# Fitting a nanobody to a greasy helix with a charge in the middle

How do you cover an oily surface without stranding the charge that sits in it? That is the problem posed by this site on a DUF4242 domain-containing protein from Actinomycetes. A helix displays valines and a tryptophan around an aspartate, with more hydrophobic residues nearby. The binder is a nanobody, and every structure and outcome here comes from computation rather than measurement.

Target sequence: MYLAIVTLVPGAATPRQPIDEQVLVDVLWTRVTPTDRIEHISTAVSADVIELGFYVHAENRREADRAARSIGDRACGTVPVLREWRPAPGARDQ

Starting nanobody: DVQLQASGGGSVQAGGSLRLSCVASQNILSFLAMGWYRQVPGSQRERVALIADDNTRYAGSVEGRFTISRDNAKNSIYLQMNNLKPEDSAVYYCRALLTTSYWGQGTQVTVSS

Folding the sequences together gives this model.
């Protein structure tokens, strides 16, 4: 099992509406499918960043990260409060 | 201001069935999701079942026994509870999810052995 994190950042000039971290967890559960193989979801919400943590039953790190990114993209496309947010670029290193 | 009214609770012997109903004051298609939660005194509310669009999720302890459904024309969701057990005894709450959550008042379910 792998923990895969998707970091969301706001778009330029995005009006931010707060969303409760625990509400977002339950909303995300309604956006995953059995084929995503998610065991647990955690979230952290701040004014500038939303972090989505997915615990994935995957065969390797790459497969887990791909599944988490797919869910993050789906959430941003289908959850109205997240439409002005987008996944950050995959590389967060130096 | 979203209003949710839950009903259908009651007392039943183990192995019995109950059906809970929750009526929303607005079009339920406007919510990100809806669901049922339950609470016993002294514990936090626990998720029982969620519904959004055509997707449903259940707590492992109720899967195969409980069914969540919705009727968009009646702005309602339901929880069909079959093969009830004493550990299912709780106050059941319906919830609508937006940027925050809206809760109905609870309906008591009591299952006696």
């Amino acid at each position: 099992m792998y923990l895969a994190i998707v970091t969301l950042v706001p778009g330029a000039a995005t009006p931010r509406q707060p969303i409760d971290e625990q509400v977002l967890v339950d909303v995300l559960w309604t956006r995953v499918t059995p084929t995503d193989r998610i065991e647990h979801i955690s979230t952290a919400v701040s004014a500038d960043v939303i972090e989505l943590g997915f615990y994935v039953h995957a065969e390797n790190r790459r497969e887990a990260d791909r599944a988490a990114r797919s869910i993050g993209d789906r959430a941003c496309g289908t959850v109205p409060v997240l439409r002005e947010w987008r996944p950050a670029p995959g590389a967060r290193d130096q | 201001d979203v209003q949710l009214q839950a009903s259908g609770g009651g007392s039943v012997q183990a192995g019995g069935s109950l059906r809970l109903s929750c009526v929303a004051s607005q079009n339920i298609l406007s919510f990100l999701a809806m669901g049922w939660y339950r609470q016993v005194p002294g514990s936090q509310r626990e998720r029982v079942a969620l519904i959004a669009d055509d997707n449903t999720r259940y707590a492992g302890s109720v899967e195969g026994r409980f069914t969540i459904s919705r009727d968009n024309a009646k702005n309602s969701i339901y929880l069909q509870m079959n093969n009830l057990k004493p550990e299912d005894s709780a106050v059941y709450y319906c919830r609508a999810l937006l940027t925050t959550s809206y809760w109905g008042q609870g309906t008591q379910v009591t299952v006696s052995s």

Numbering runs sequentially along each chain, without an antibody scheme. In the starting model, the binder's Tyr37, Arg47 and Arg95 meet target Asp26 through a hydrogen bond and salt bridges. Binder Leu32, Leu50 and Leu97 supply hydrophobic contact. Each mutant is built on the best design so far and compared with it, and all swaps are in the binder.

## Leu32Phe and Leu50Met

Q: What happens when these CDR1 and CDR2 leucines change shape?

A: The mutant ranks far worse, with no reliable pose. Leu32 normally rests on target Val27, Val79 and Pro80, and Leu50 on target Asp26 and Thr30. A rigid ring or a longer chain may fit poorly, but either swap could be responsible.

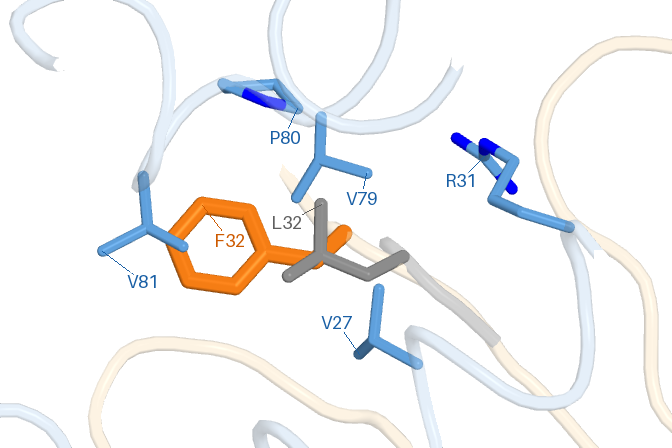
Leu32Phe near target Val27, Val79 and Pro80, with the old side chain gray, the new one orange and target residues blue. Throughout, dashed lines are the polar contacts of just the one model drawn; the text follows the consensus of the predictions, so the two can differ.

## Leu97Arg and Ser101Asp

Q: How does CDR3 respond to added charges?

A: With a large predicted loss, and the complex cannot be placed confidently. Leu97 covers target Val23, Asp26 and Val27, while Ser101 only grazes Val23. Arginine could in principle pair with Asp26, but putting charge against valines is probably costly.

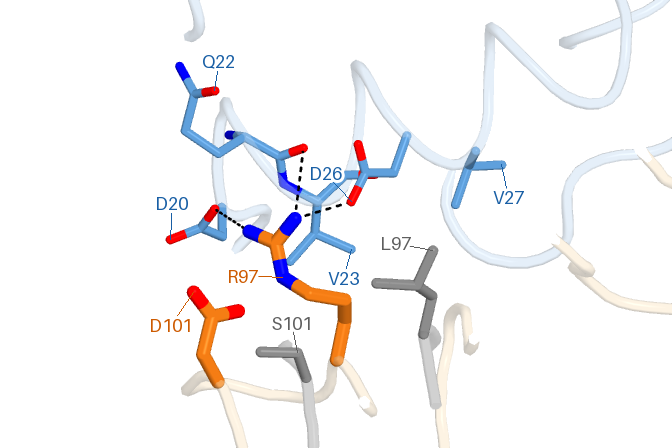
Leu97Arg and Ser101Asp near target Val23, Asp26 and Val27.

## Leu50Tyr and Arg57Tyr

Q: What do tyrosines do in CDR2?

A: They come out far behind in the prediction. Leu50's contacts with target Asp26 and Thr30, and Arg57's with target Trp29, give way to an uncertain pose. The rings may be hard to accommodate against the helix.

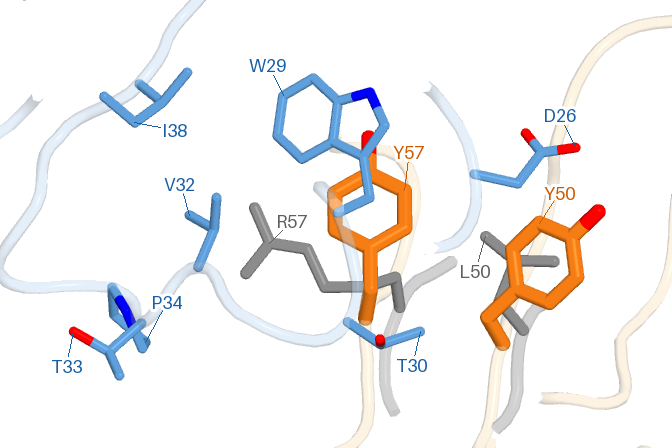
Leu50Tyr and Arg57Tyr near target Asp26, Trp29 and Thr30.

## Ala52Met

Q: How does a longer side chain fare at this CDR2 position?

A: It ranks much worse. Ala52 sits against target Thr30, and methionine leaves no dependable pose to show why it does so poorly.

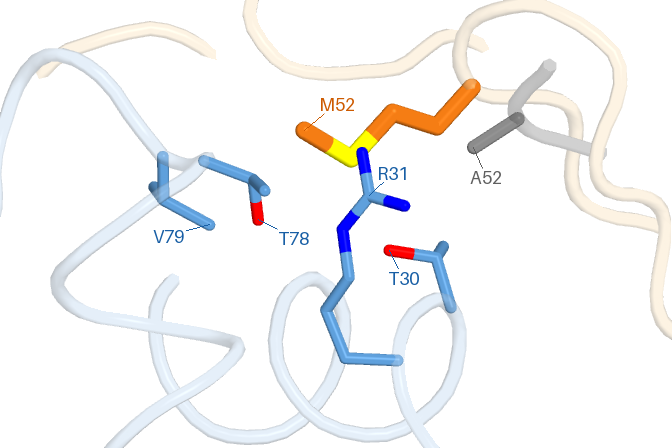
Ala52Met near target Thr30 and Arg31.

## Leu98Asp

Q: What if this CDR3 leucine becomes an acid?

A: The result is a predicted gain, and Asp98 is carried forward. Both residues merely brush target Ile19 and Val23, so the contacts offer no explanation. Aspartate may simply suit a position that buries little surface.

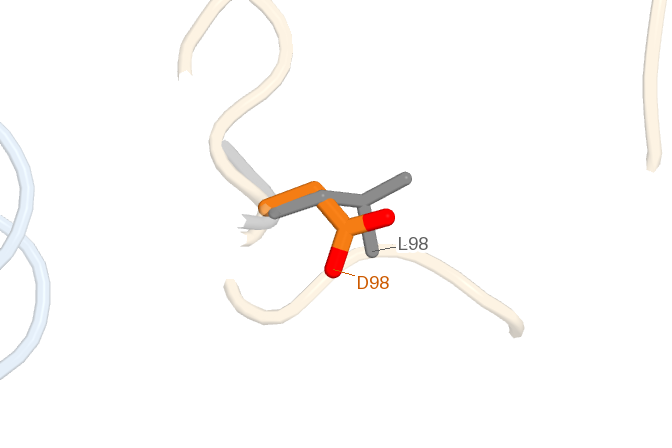
Leu98Asp, with no target residue close enough to draw.

## Asn55Ile

Q: What follows when a polar CDR2 residue turns hydrophobic?

A: A large predicted loss. Asn55 hydrogen-bonds to the backbone of target Thr30, whereas isoleucine can only lean on that residue. Binder Arg57 picks up contact with target Val32, but a greasy group beside polar backbone may be a poor trade.

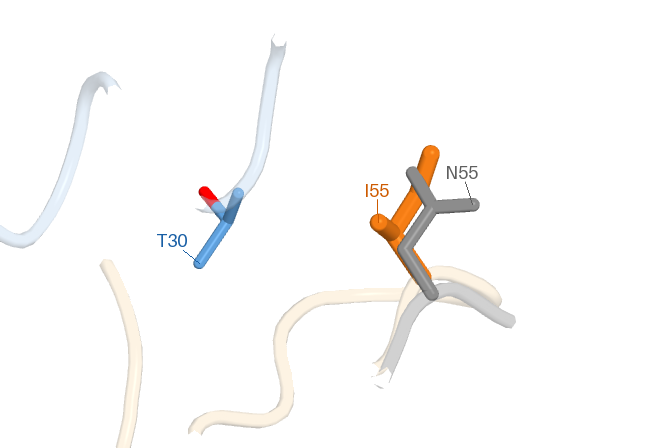
Asn55Ile beside target Thr30.

## Thr100Ile

Q: What does the same hydrophobic residue do in CDR3?

A: The ranking is essentially unchanged, and Thr100 stays. Either side chain only skims target Val23, so the extra carbon probably has little to work with.

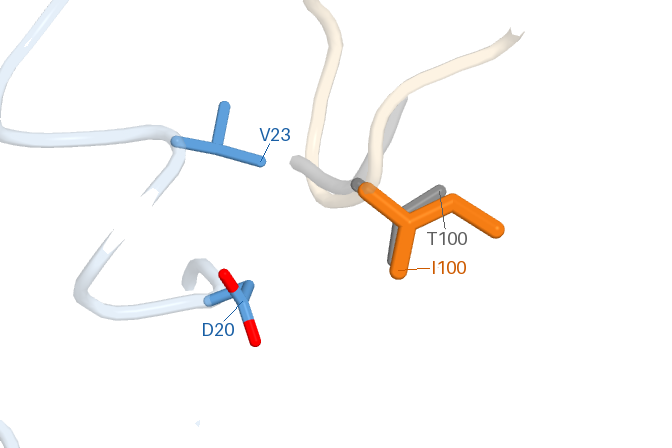
Thr100Ile near target Asp20 and Val23.

## Asp98Asn and Ser101Pro

Q: How do an amide and a proline affect CDR3?

A: The pair ranks far worse and yields no trustworthy pose. Asp98 and Ser101 hardly reach target Val23, so lost contact is an unlikely cause. Proline may distort the loop, though its effect is not isolated.

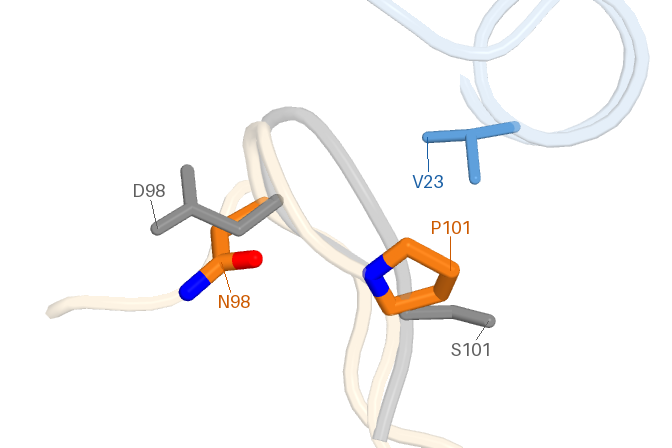
Asp98Asn and Ser101Pro near target Val23.

## Leu50Ser and Arg57Asn

Q: What about smaller, polar residues in CDR2?

A: This mutant falls far behind in the prediction, without a settled pose. The shorter side chains probably cannot cover target Asp26, Trp29 and Thr30 as Leu50 and Arg57 do.

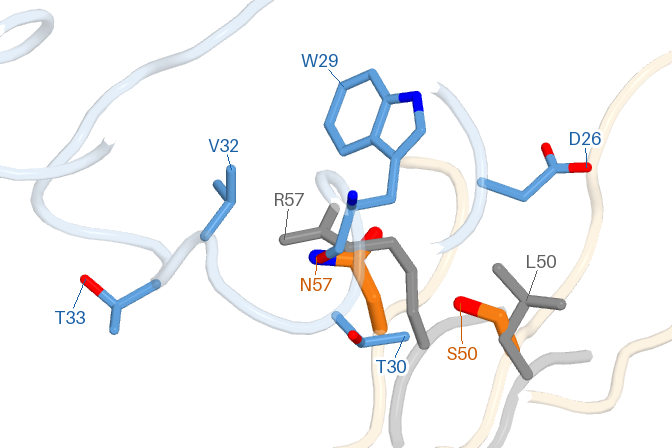
Leu50Ser and Arg57Asn near target Asp26, Trp29 and Thr30.

## Ala33Pro and Thr100Asp

Q: What comes of a proline in CDR1 and an acid in CDR3?

A: The predicted loss is large. Ala33 barely reaches target Thr30, while Pro33 presses on Val27; position 100 drifts from target Val23 toward Gln17. Binder Leu32 lets go of target Val27 and Val79, and binder Arg95 leaves Asp26 for Asp20. Despite a new salt bridge from binder Asp53 to target Arg31, the shift seems to sacrifice central contacts.

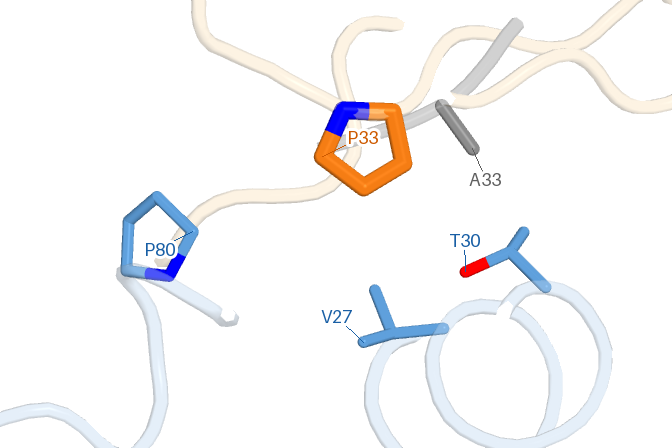
Ala33Pro near target Val27, Thr30 and Pro80.

## Arg95Tyr and Thr99Glu

Q: What happens when CDR3 drops a positive charge and adds a negative one?

A: It ranks far worse, and no convincing pose emerges. Tyrosine cannot replace Arg95's salt bridge to target Asp26. Thr99's backbone bonds to that of target Asp20, whose charge might also repel glutamate.

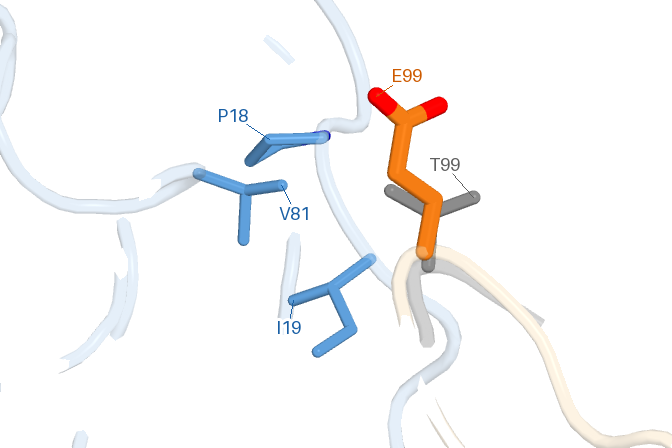
Thr99Glu, laid onto the earlier design's pose, near target Pro18, Ile19 and Val81.

## Arg57Lys and Thr99Tyr

Q: How does a lysine in CDR2 combine with a ring in CDR3?

A: The mutant comes out behind in the prediction. Lys57 still lies on target Trp29. Tyr99 keeps the backbone bond to target Asp20 and adds contact with Gln17 and Val81. Binder Arg47 loses its packing against target Asp26, but the contacts give no clear cause.

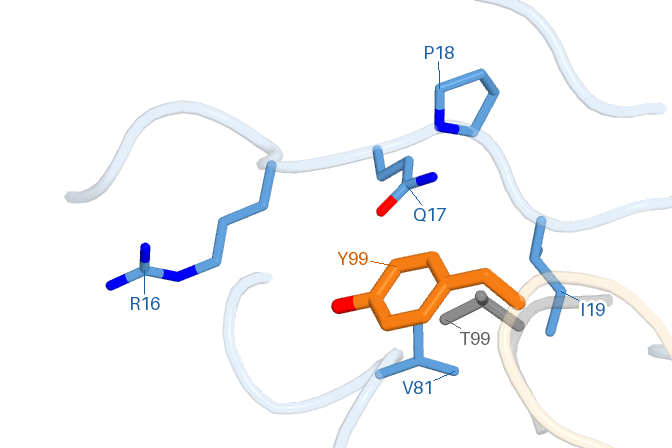
Thr99Tyr near target Gln17, Ile19 and Val81.

## Leu32Val and Leu97Val

Q: What does trimming these leucines do?

A: It brings a large predicted loss and an unreliable pose. Valine is still hydrophobic, but may fall short of target Val27, Val79 and Pro80 from position 32, or of Val23 and Val27 from position 97.

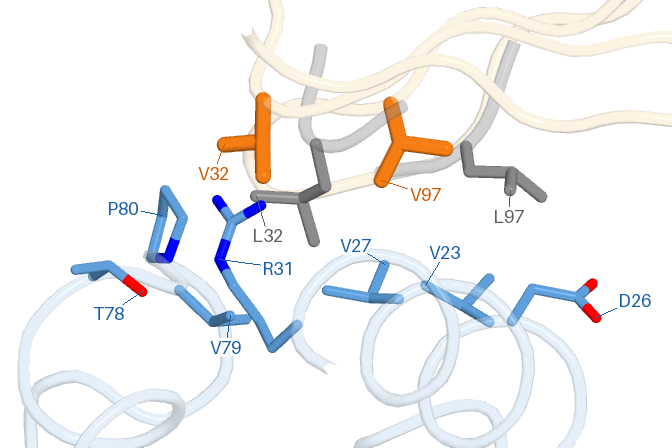
Leu32Val and Leu97Val near target Val23, Val27, Val79 and Pro80.

## Leu97Met and Asp98Tyr

Q: How do methionine and tyrosine fare side by side in CDR3?

A: They rank better, and both are kept. Met97 holds target Val23, though Leu97's contacts with Asp26 and Val27 fade, as does binder Arg47's packing on Asp26. Where Asp98 hardly touched anything, Tyr98 lies on target Val81 and hydrogen-bonds to Gln17. That added reach may help, but the swaps share the credit.

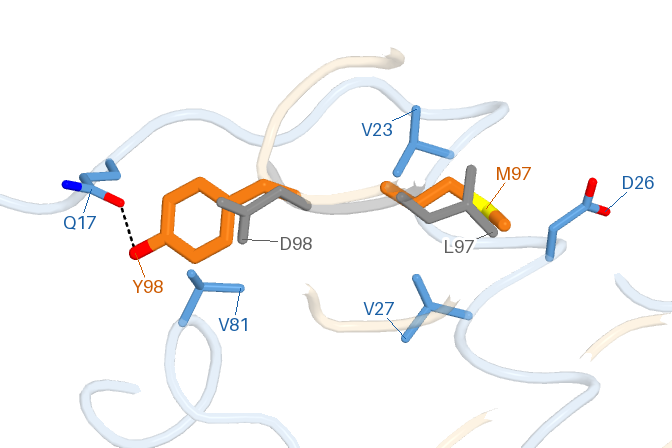
Leu97Met and Asp98Tyr near target Gln17, Val23, Val27 and Val81.

## Leu29Ser

Q: What does a serine do at this CDR1 position?

A: The prediction stays about level, so the swap is not adopted here. Neither side chain makes lasting contact with the target.

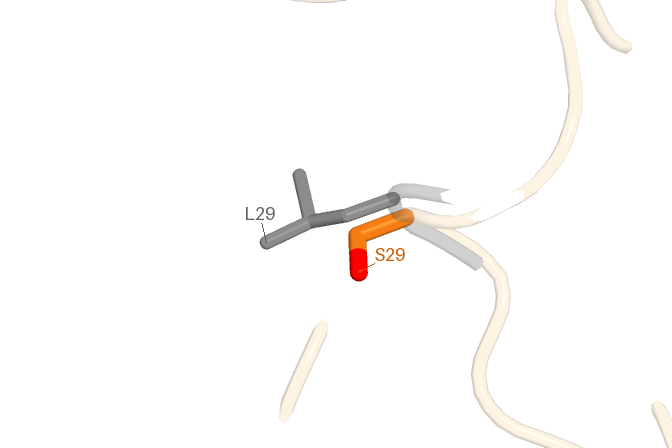
Leu29Ser, with no target residue near enough to show.

## Leu29Ser and Ala52Lys

Q: And the same serine with a lysine in CDR2?

A: This mutant comes out ahead in the prediction, and both swaps carry forward. Since serine alone is neutral, lysine probably drives the gain. Like alanine, it contacts target Thr30. Binder Ala33 now meets target Val27 and binder Leu50 reaches Trp29, although Asn55 loses its hydrogen bond.

Methionine fared badly at position 52 in an earlier background, so length alone is no explanation. Lysine's charged tip may be more comfortable facing water.

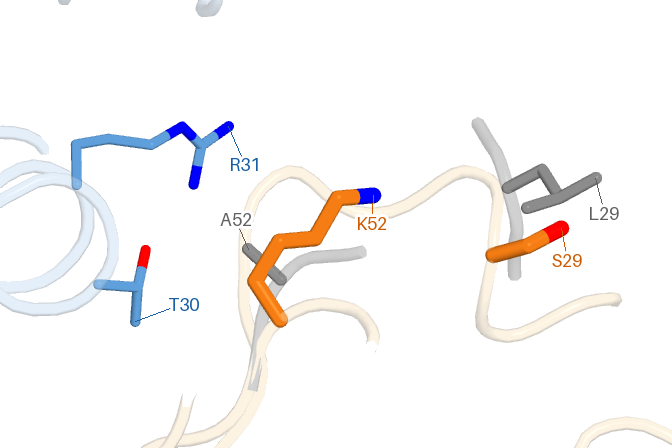
Ala52Lys and Leu29Ser, with target Thr30 and Arg31.

## Tyr98Asn and Thr99Phe

Q: What if the aromatic ring moves one place along CDR3?

A: The design ranks far worse. Asn98 gives up tyrosine's contact with target Val81 and only brushes Ile19 and Val23. Phe99 keeps the backbone bond to target Asp20 and touches Gln17, which apparently does not compensate.

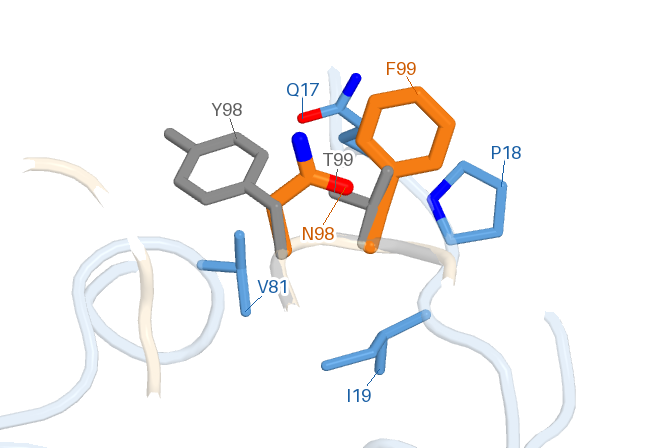
Tyr98Asn and Thr99Phe near target Gln17, Ile19 and Val81.

## What this target wants

The best design overall carries Leu29Ser, Ala52Lys, Leu97Met and Leu98Tyr. It ranks far better than the start, with a confidently predicted interface.

Final nanobody: DVQLQASGGGSVQAGGSLRLSCVASQNISSFLAMGWYRQVPGSQRERVALIKDDNTRYAGSVEGRFTISRDNAKNSIYLQMNNLKPEDSAVYYCRAMYTTSYWGQGTQVTVSS

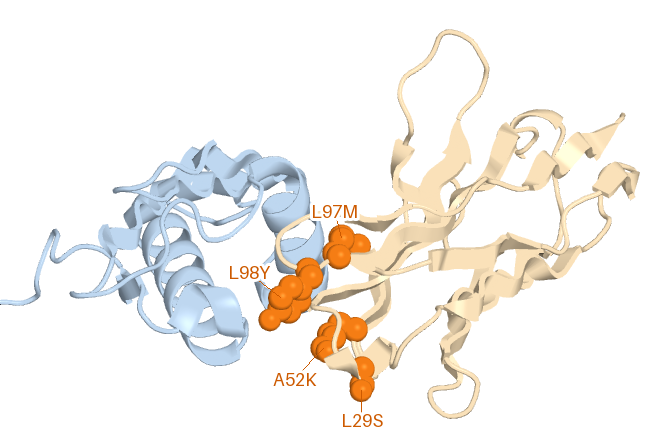
The final complex, with the target pale blue, the binder pale orange and side chains that differ from the start as orange spheres.

The predictions favor polar partners for target Asp26: the binder's Tyr37, Arg47 and Arg95. Around them they favor medium-sized hydrophobic side chains, with Leu32 on target Val27, Val79 and Pro80, Leu50 on Asp26, Trp29 and Thr30, and Met97 on Val23 and Val27. Backbone hydrogen bonds link binder Leu32 to target Arg31 and binder Thr99 to target Asp20.

At the edges, the models prefer Lys52 on target Thr30, Arg57 on Trp29 and Tyr98 on Val81, whose hydrogen bond to Gln17 does not persist in the final model.

They disfavor Met52 and Ile55. With less certainty, because these swaps came in pairs, they also argue against resizing Leu32 or Leu50, removing Arg95, charging position 97, placing a ring at 99, or putting proline at 33 or 101.